Side-chain replacements in a minibinder against a DUF4258 protein

The starting design is a 66-residue minibinder with three helices, modeled against a DUF4258 domain-containing protein from the Parcubacteria group.

Target sequence: MSGKYDNLKIMKFKFPKNDDKYYWTNHVGRKMMFYGLSADRIKRVMRSPQRSENGIAEGTIAVMHPAGSKARPSEVWVMYQAPSKRGKGRKIVITAWRYPGISPVRDEIPIPADILEELKRDGIIK

Starting binder: NPYEPSLKQTFKLMLGFFEGQFIRKSGLSKKRAKEIFKRIKKAAKKFANNEELQDRFFRQIESIIR

Co-folded model of the target and the binder:
């Protein structure tokens, strides 16, 4: 009787298959389930991004498509490792997320006091 | 798996992304924004191996960056 997360729910989510163009990490698979992002959606963001951020780490790129509506705008982001040499090899799809993120219904998530004190000293928060 | 980044490596990459966002959005000089975010990254090291705490930390950072 273990209830657990229904086997049918697990079987409905299909982890994308690795191929010669894309390697899909377990981490991005978990984020795809959490944010409701399909492999086709993630591939579209990588193939024709509206915005790219390159200064994260060597070879690491974050790319974006707008999502949501004009009343509630949001963004879909995908972070991947580009092939190391001249386009050879696969893009490694590291993670994906929606921004702004999904707000939990529960209480505000506590920030450790030492972090809050540093942010206050540096003028980032009041 | 030789291509799977660890939780710690993934966290470091996401911190780099948020540093870039902070530099763009804070209104501070690039040098000052980097200096502040270096302190944020140092304080965040304790979350490096816990995915739930990483995600909660990023929600707080999003709120702070505005």
């Amino acid at each position: 009787m273990s209830g657990k997360y229904d086997n049918l729910k697990i079987m409905k989510f299909k982890f994308p298959k690795n191929d010669d163009k894309y390697y899909w990490t377990n981490h991005v698979g978990r984020k795809m389930m959490f944010y409701g992002l399909s492999a086709d959606r993630i591939k579209r963001v990588m193939r024709s991004p509206q915005r790219s951020e390159n200064g994260i780490a060597e070879g690491t790129i974050a790319v974006m498509h707008p999502a949501g509506s004009k009343a509630r705008p949001s963004e879909v982001w995908v972070m991947y490792q580009a092939p190391s040499k001249r386009g050879k090899g696969r893009k490694i799809v590291i993670t994906a997320w929606r921004y702004p993120g999904i707000s939990p219904v529960r209480d505000e998530i506590p920030i450790p006091a030492d972090i809050l004190e540093e942010l206050k000293r540096d003028g980032i928060i009041k | 798996n030789p291509y799977e980044p660890s939780l710690k490596q993934t966290f470091k990459l996401m911190l780099g992304f948020f540093e870039g966002q902070f530099i763009r959005k804070s209104g501070l000089s690039k040098k000052r924004a980097k200096e502040i975010f270096k302190r944020i990254k140092k304080a965040a090291k304790k979350f490096a191996n816990n995915e739930e705490l990483q995600d909660r930390f990023f929600r707080q950072i999003e709120s702070i960056i505005r």

The binder's N-terminal loop lies along target Tyr23, Thr25 and Asn26. Helix 1 sets Leu13, Met14 and Phe17 against a largely nonpolar target surface, helix 2 pairs Arg32 with target Asp122, and helix 3 runs from target Arg30 and Lys31 to Leu119 and Ile125. All structures and binding effects here are computed, and none has been tested by experiment. Each candidate is made from and compared with the reference, the best design so far.

If the binder undergoes Phe22Ile and Glu51Gln, its complex is predicted to form far less readily. In the reference, Phe22 on helix 1 rests against target Ile124, while Glu51 on helix 3 forms salt bridges with target Arg30 and Lys31. Neutral glutamine cannot keep that charge pairing, but the candidate has no reliable modeled position, and either replacement could be responsible.

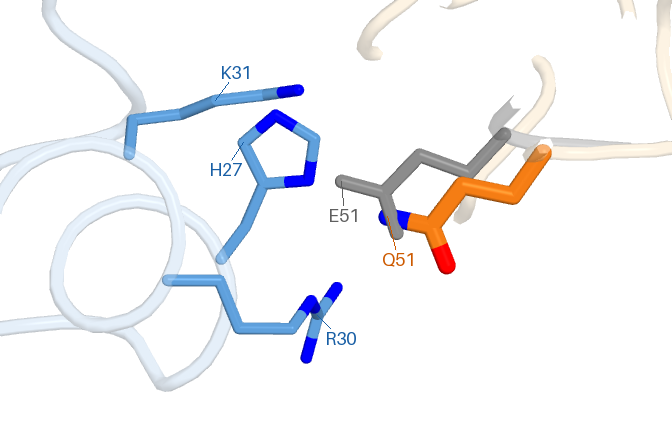
Glu51Gln overlaid on the reference pose, with the old side chain gray, the new one orange, and target His27, Arg30 and Lys31 blue. The close-ups each come from a single predicted structure, whose polar contacts are dashed; some don't hold up in repeat predictions, and the text doesn't count them.

With Asn1Gln and Arg66Ala, at the binder's two ends, predicted binding comes out weaker. Asn1 hydrogen-bonds to target Tyr23, whereas the longer glutamine finds no lasting partner. Position 66 only grazes target Tyr99 before and after. The contacts point toward position 1, although the pair does not isolate it.

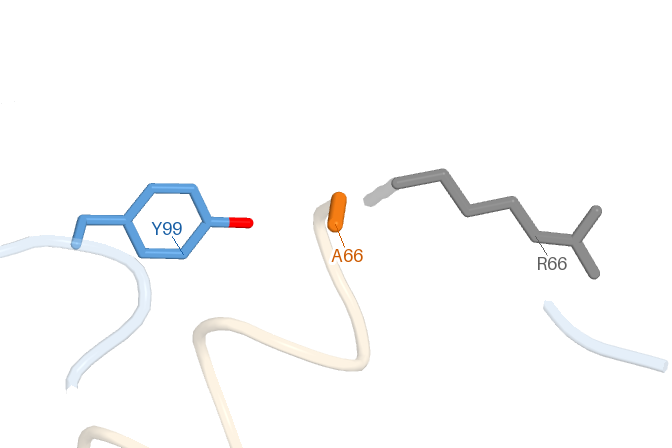
Arg66Ala beside target Tyr99.

The expected effect of Leu7Val and Lys46Thr is much weaker binding. Leu7 on helix 1 only brushes target His27, and Lys46 on helix 2 has no regular partner on the target, yet the candidate cannot be placed with confidence. The contacts do not explain this, though both new residues are beta-branched, a shape that helices tend to disfavor.

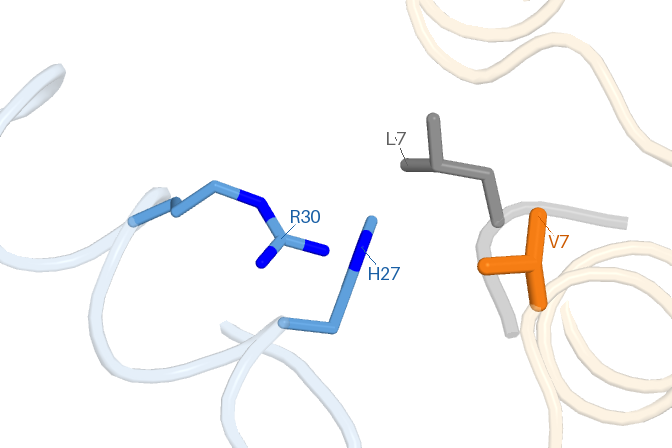
Leu7Val near target His27 and Arg30.

Checked in silico, Phe17Val with Ile36Ser looks like a large downgrade. Phe17 on helix 1 nestles among target Glu53, Ile56, Ala62, Trp77 and Trp97, while Ile36 on helix 2 just reaches target Asp122. No dependable complex emerges. Valine is probably too small to fill the ring's place, though polar serine may add to the loss.

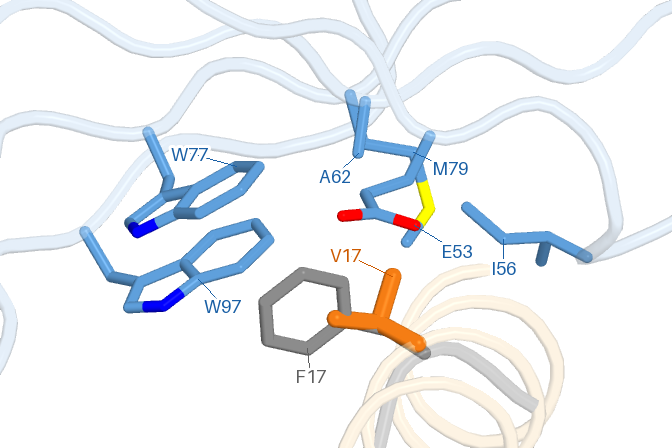
Phe17Val overlaid on the reference pose, among target Glu53, Ile56, Ala62, Trp77, Met79 and Trp97.

Should Asp55Tyr be adopted, the target is expected to be held far more weakly. Asp55 on helix 3 forms a salt bridge with target Lys31, and this replacement alone leaves the binder's placement uncertain. Tyrosine removes the negative charge and adds a bulky ring, so the site appears to suit a compact acid.

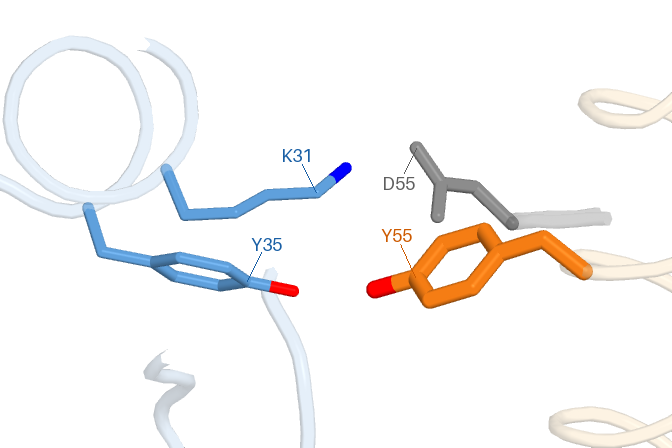
Asp55Tyr overlaid on the reference pose, with target Lys31 and Tyr35.

The binder bearing Glu4Asp and Phe47Ile is predicted to stick worse than the reference. In the N-terminal loop, the shorter Asp4 keeps the hydrogen bond to the backbone of target Asn26 and adds one to its side chain, but loses target Thr25. On helix 2, Ile47 skims target Pro110, where Phe47 had no lasting contact. Binder Lys25 also comes near the like-charged target Arg51. The cost could come from either replacement.

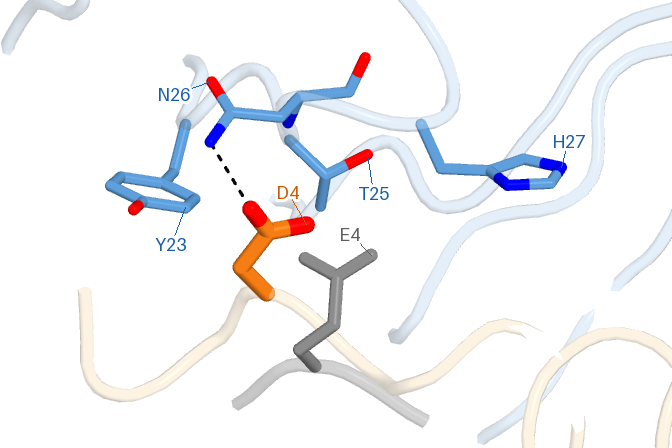
Glu4Asp with target Tyr23, Thr25, Asn26 and His27.

If the binder undergoes Phe47Ile alone, the complex is expected to form less readily. Neither side chain steadily touches the target, but the hydrogen bond from binder Asn1 to target Tyr23 disappears. The ring may support the binder's own fold. This replacement could account for the previous loss, which leaves the effect of Glu4Asp unresolved.

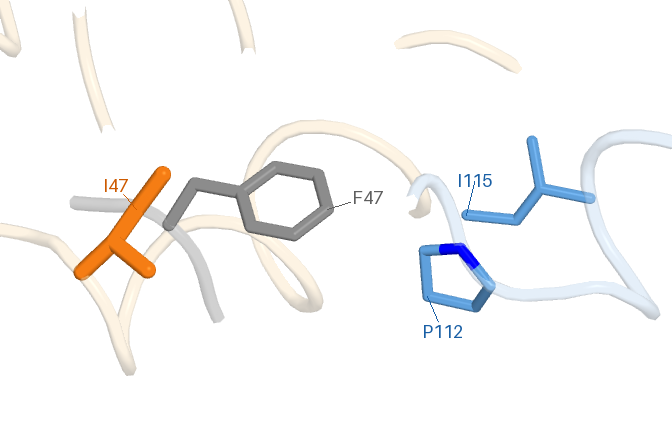
Phe47Ile with target Pro112 and Ile115.

With Arg59Asp, computed binding comes out far weaker. Arg59 on helix 3 hydrogen-bonds to target Tyr35 and lies against target Gly101. Aspartate is much shorter and opposite in charge, and either difference may be why no convincing bound arrangement is found.

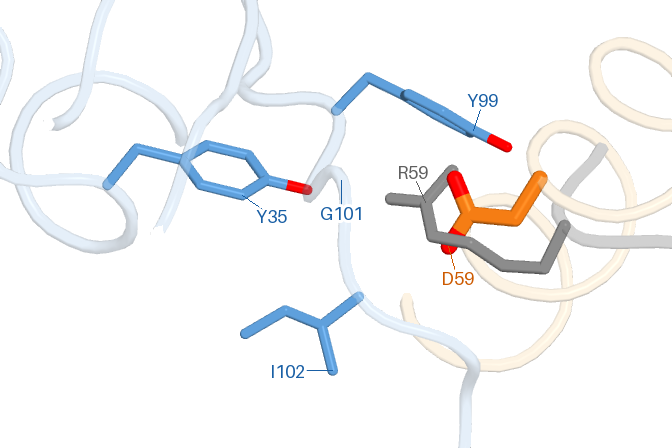
Arg59Asp with target Tyr35, Tyr99, Gly101 and Ile102.

The predicted effect of Pro2Glu is that binding gets neither stronger nor weaker. This loop position does not engage the target with either residue. Binder Arg59 loses its contacts with target Tyr35 and Gly101 at no evident cost, suggesting that the Arg59Asp result involves more than those contacts. Pro2 stays.

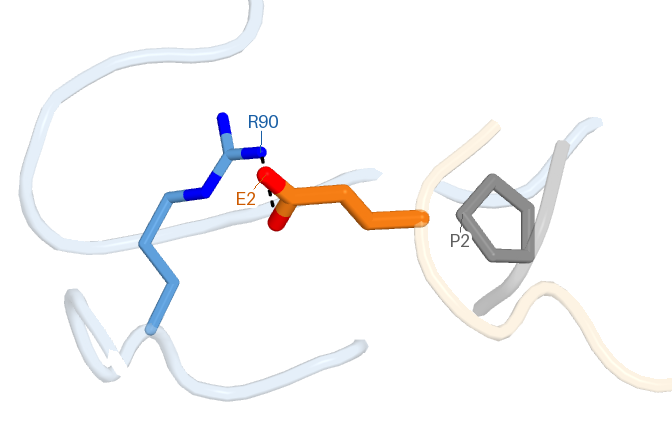
Pro2Glu near target Arg90, with the old binder overlaid on the new pose.

Checked in silico, Glu4Lys looks like a severe downgrade. Binder Glu4 lies against target Thr25 and Asn26 and hydrogen-bonds to the latter's backbone. Lysine reverses the charge, and its side chain cannot accept a hydrogen bond, which may explain why the candidate finds no trustworthy position.

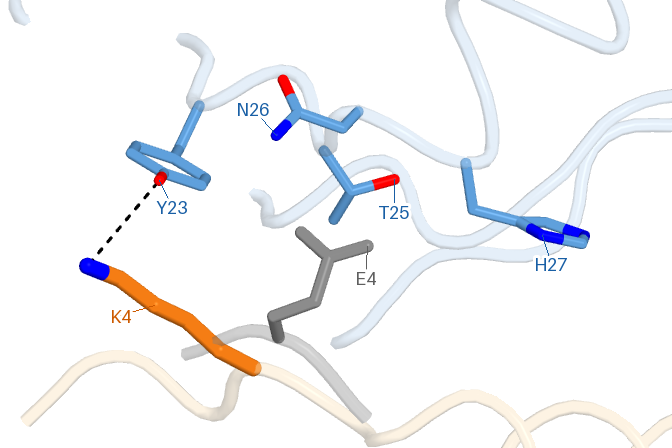
Glu4Lys with target Tyr23, Thr25, Asn26 and His27.

Should Thr10Ser and Asp55Thr be adopted, the target is predicted to be held much more weakly. Serine removes a methyl group where helix 1 meets target His27, and threonine at 55 removes the charge that pairs with target Lys31. The resulting complex is too uncertain to read. A need for Asp55 would fit Asp55Tyr as well, but Thr10Ser may contribute.

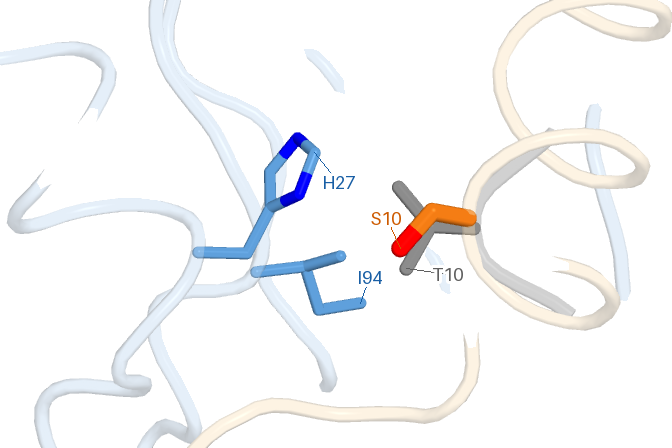
Thr10Ser overlaid on the reference pose, with target His27 and Ile94.

The binder bearing Thr10Val is predicted to stick better than the reference. Val10 keeps the contact with target His27 and also reaches Ile94 and Thr95, while binder Pro5 settles against target Thr25. Valine has nearly the shape of threonine, with a methyl in place of the hydroxyl, so this spot seems to prefer a nonpolar surface. This candidate becomes the reference.

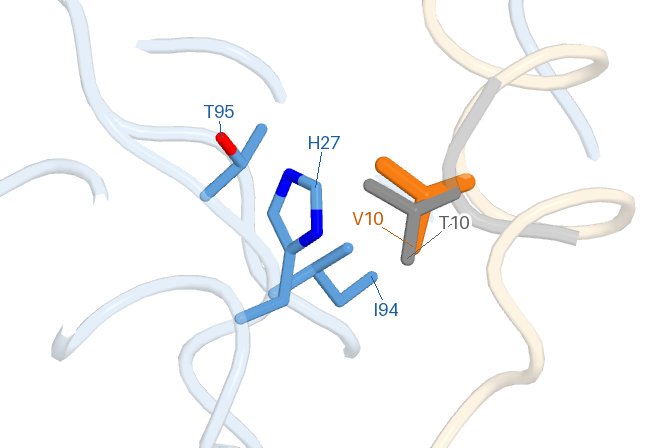
Thr10Val with target His27, Ile94 and Thr95.

If the binder undergoes Phe47Tyr and Arg56Tyr, the complex is predicted to form about as readily. Tyr47 gains contact with target Pro110. On helix 3, Arg56 only brushes target Arg106 and Ile109, whereas Tyr56 lies against Arg106 and Pro110 and hydrogen-bonds to the backbone of Arg106 and Glu108. Binder Phe22 loses target Ile124. A busier interface need not be a better one, and neither replacement is kept.

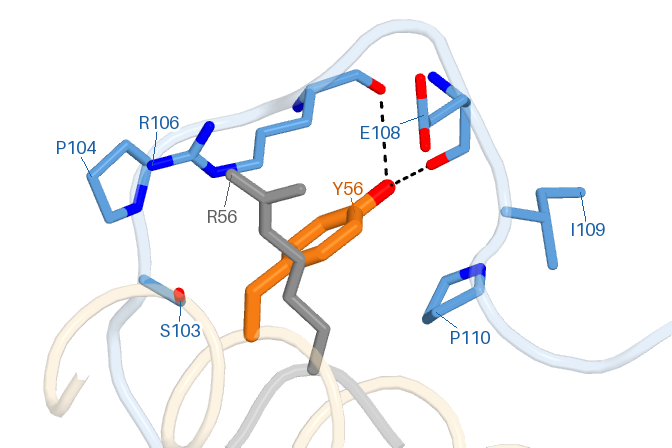
Arg56Tyr with the target loop that includes Arg106, Glu108, Ile109 and Pro110.

With Glu62Gln, modeled binding comes out about equal to the reference. This helix 3 residue still rests on target Tyr99 and adds a hydrogen bond to target Trp97. Other shifts may offset one another: binder Gln21 bonds to target Glu53, for example, while binder Leu13 loses target Ile56. The charge at 62 appears dispensable, but the reference is unchanged.

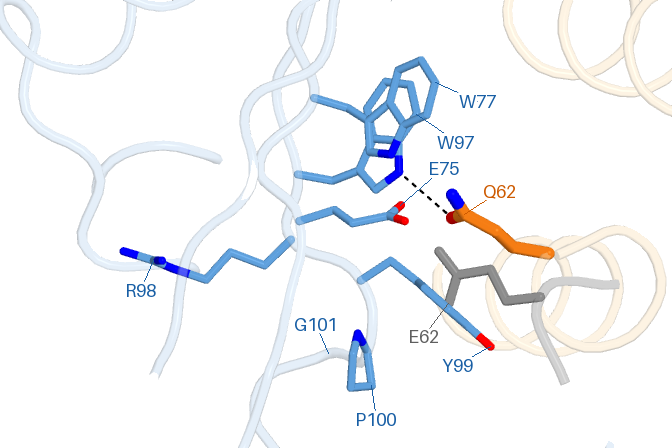
Glu62Gln with target residues including Trp77, Trp97 and Tyr99.

The expected effect of Glu62Tyr is little change in binding. Tyrosine leans on target Tyr99 as glutamate does, and it is not carried forward. An acid, an amide and an aromatic ring all fare alike here, suggesting that this contact asks for no particular chemistry.

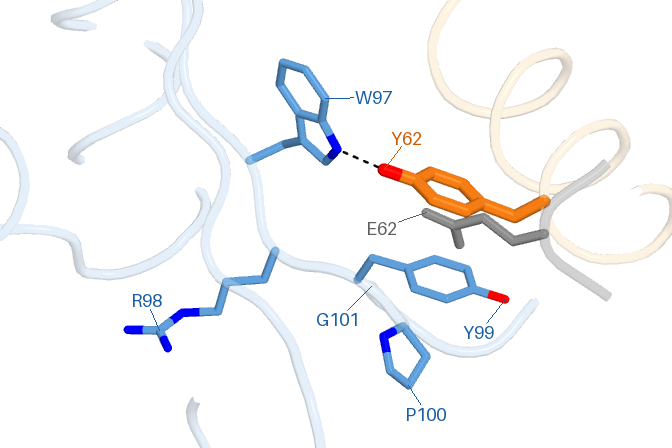
Glu62Tyr with target Trp97 through Gly101.

Checked in silico, Pro5Phe with Arg56Gln looks like an upgrade. In the N-terminal loop, Phe5 trades proline's contact with target Thr25 for Ile92 and Ile94, nonpolar partners suited to a ring. Gln56 lies against target Arg106 without bringing a positive charge to it. Binder Tyr3 gains target Arg90, and binder Glu4 bonds to target Tyr23 while losing a bond to the His27 backbone. Better packing and less repulsion are both plausible causes, and the pair enters the reference together.

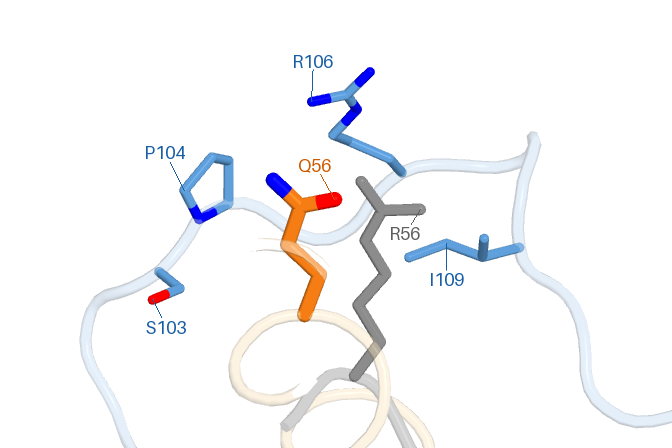
Arg56Gln with target Ser103, Pro104, Arg106 and Ile109.

Should Leu13Val be adopted, the target is expected to be held about as tightly. Leu13 on helix 1 touches target Ile56, Met79 and Ile94, and the shorter valine keeps only Met79. Binder Met14 and Phe17 now reach target Met79 too, so neighbors may compensate for the smaller side chain. Leu13 stays.

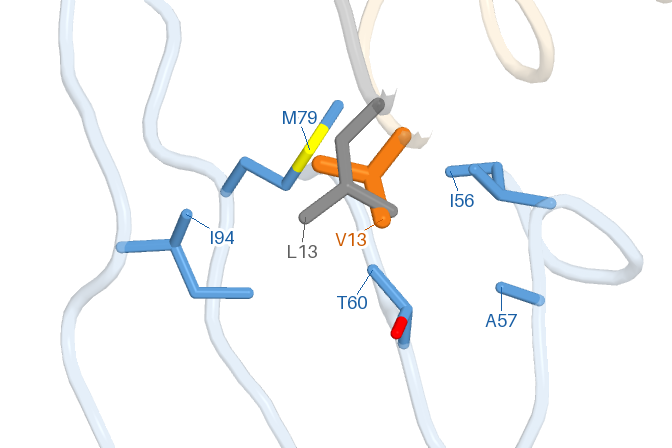
Leu13Val with target Ile56, Ala57, Thr60, Met79 and Ile94.

The binder bearing Val10His and Ile36Asn is predicted to stick worse than the reference. His10 keeps target His27 and Ile94 but loses Thr95. Position 36 moves from target Leu119 to Ile124, and elsewhere on helix 2, Arg32 loses its salt bridge to target Glu118 and Ile40 leaves target Ile115. Both replacements put polar groups where nonpolar ones sat, and either could explain the loss.

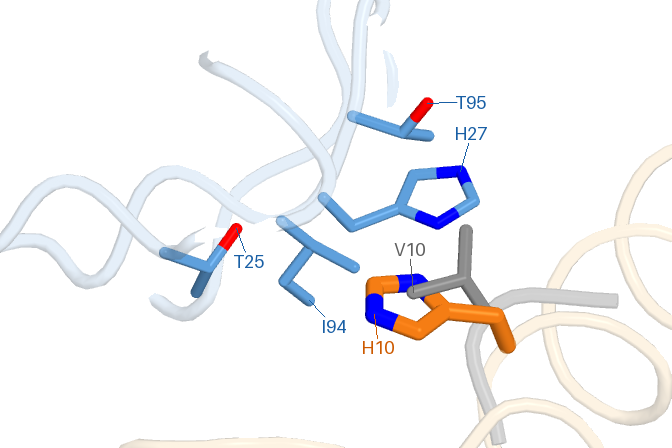
Val10His with target Thr25, His27, Ile94 and Thr95.

The best design overall carries Pro5Phe, Thr10Val and Arg56Gln. It is predicted to bind far better than the starting design, and its interface is modeled with confidence.

Final binder: NPYEFSLKQVFKLMLGFFEGQFIRKSGLSKKRAKEIFKRIKKAAKKFANNEELQDQFFRQIESIIR

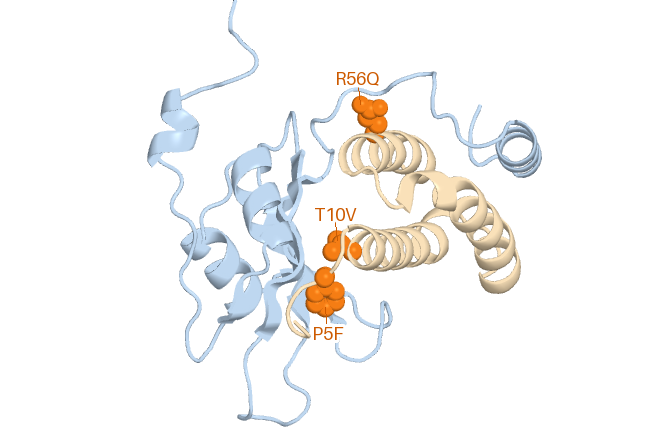
The whole final complex, with the target pale blue, the binder pale orange, and side chains that differ from the start as orange spheres.

The predictions favor nonpolar binder side chains against the target's strands. The clearest case is valine at 10, between target His27, Ile94 and Thr95. The best design also has phenylalanine at 17 against target Trp77 and Trp97, phenylalanine at 5 against target Ile92 and Ile94, and isoleucine at 36 against the helical target residue Leu119, although these positions were changed only in pairs.

Around that packing, the predictions favor matched polar groups: Glu4 by the backbone of target Asn26, acids at 51 and 55 facing target Arg30 and Lys31, and Arg59 along the target's Gly101 loop. In the final model, binder Arg32 and Arg39 meet the acidic target residues Asp114, Glu118 and Asp122, and neutral Gln56 sits by target Arg106. Binder positions 2, 13 and 62 tolerate the replacements tried. The changes to avoid are charge reversal at 4 or 59, loss of the acid at 55, and isoleucine in place of the ring at 47, with less direct evidence against shrinking 17, neutralizing 51 or making 36 polar.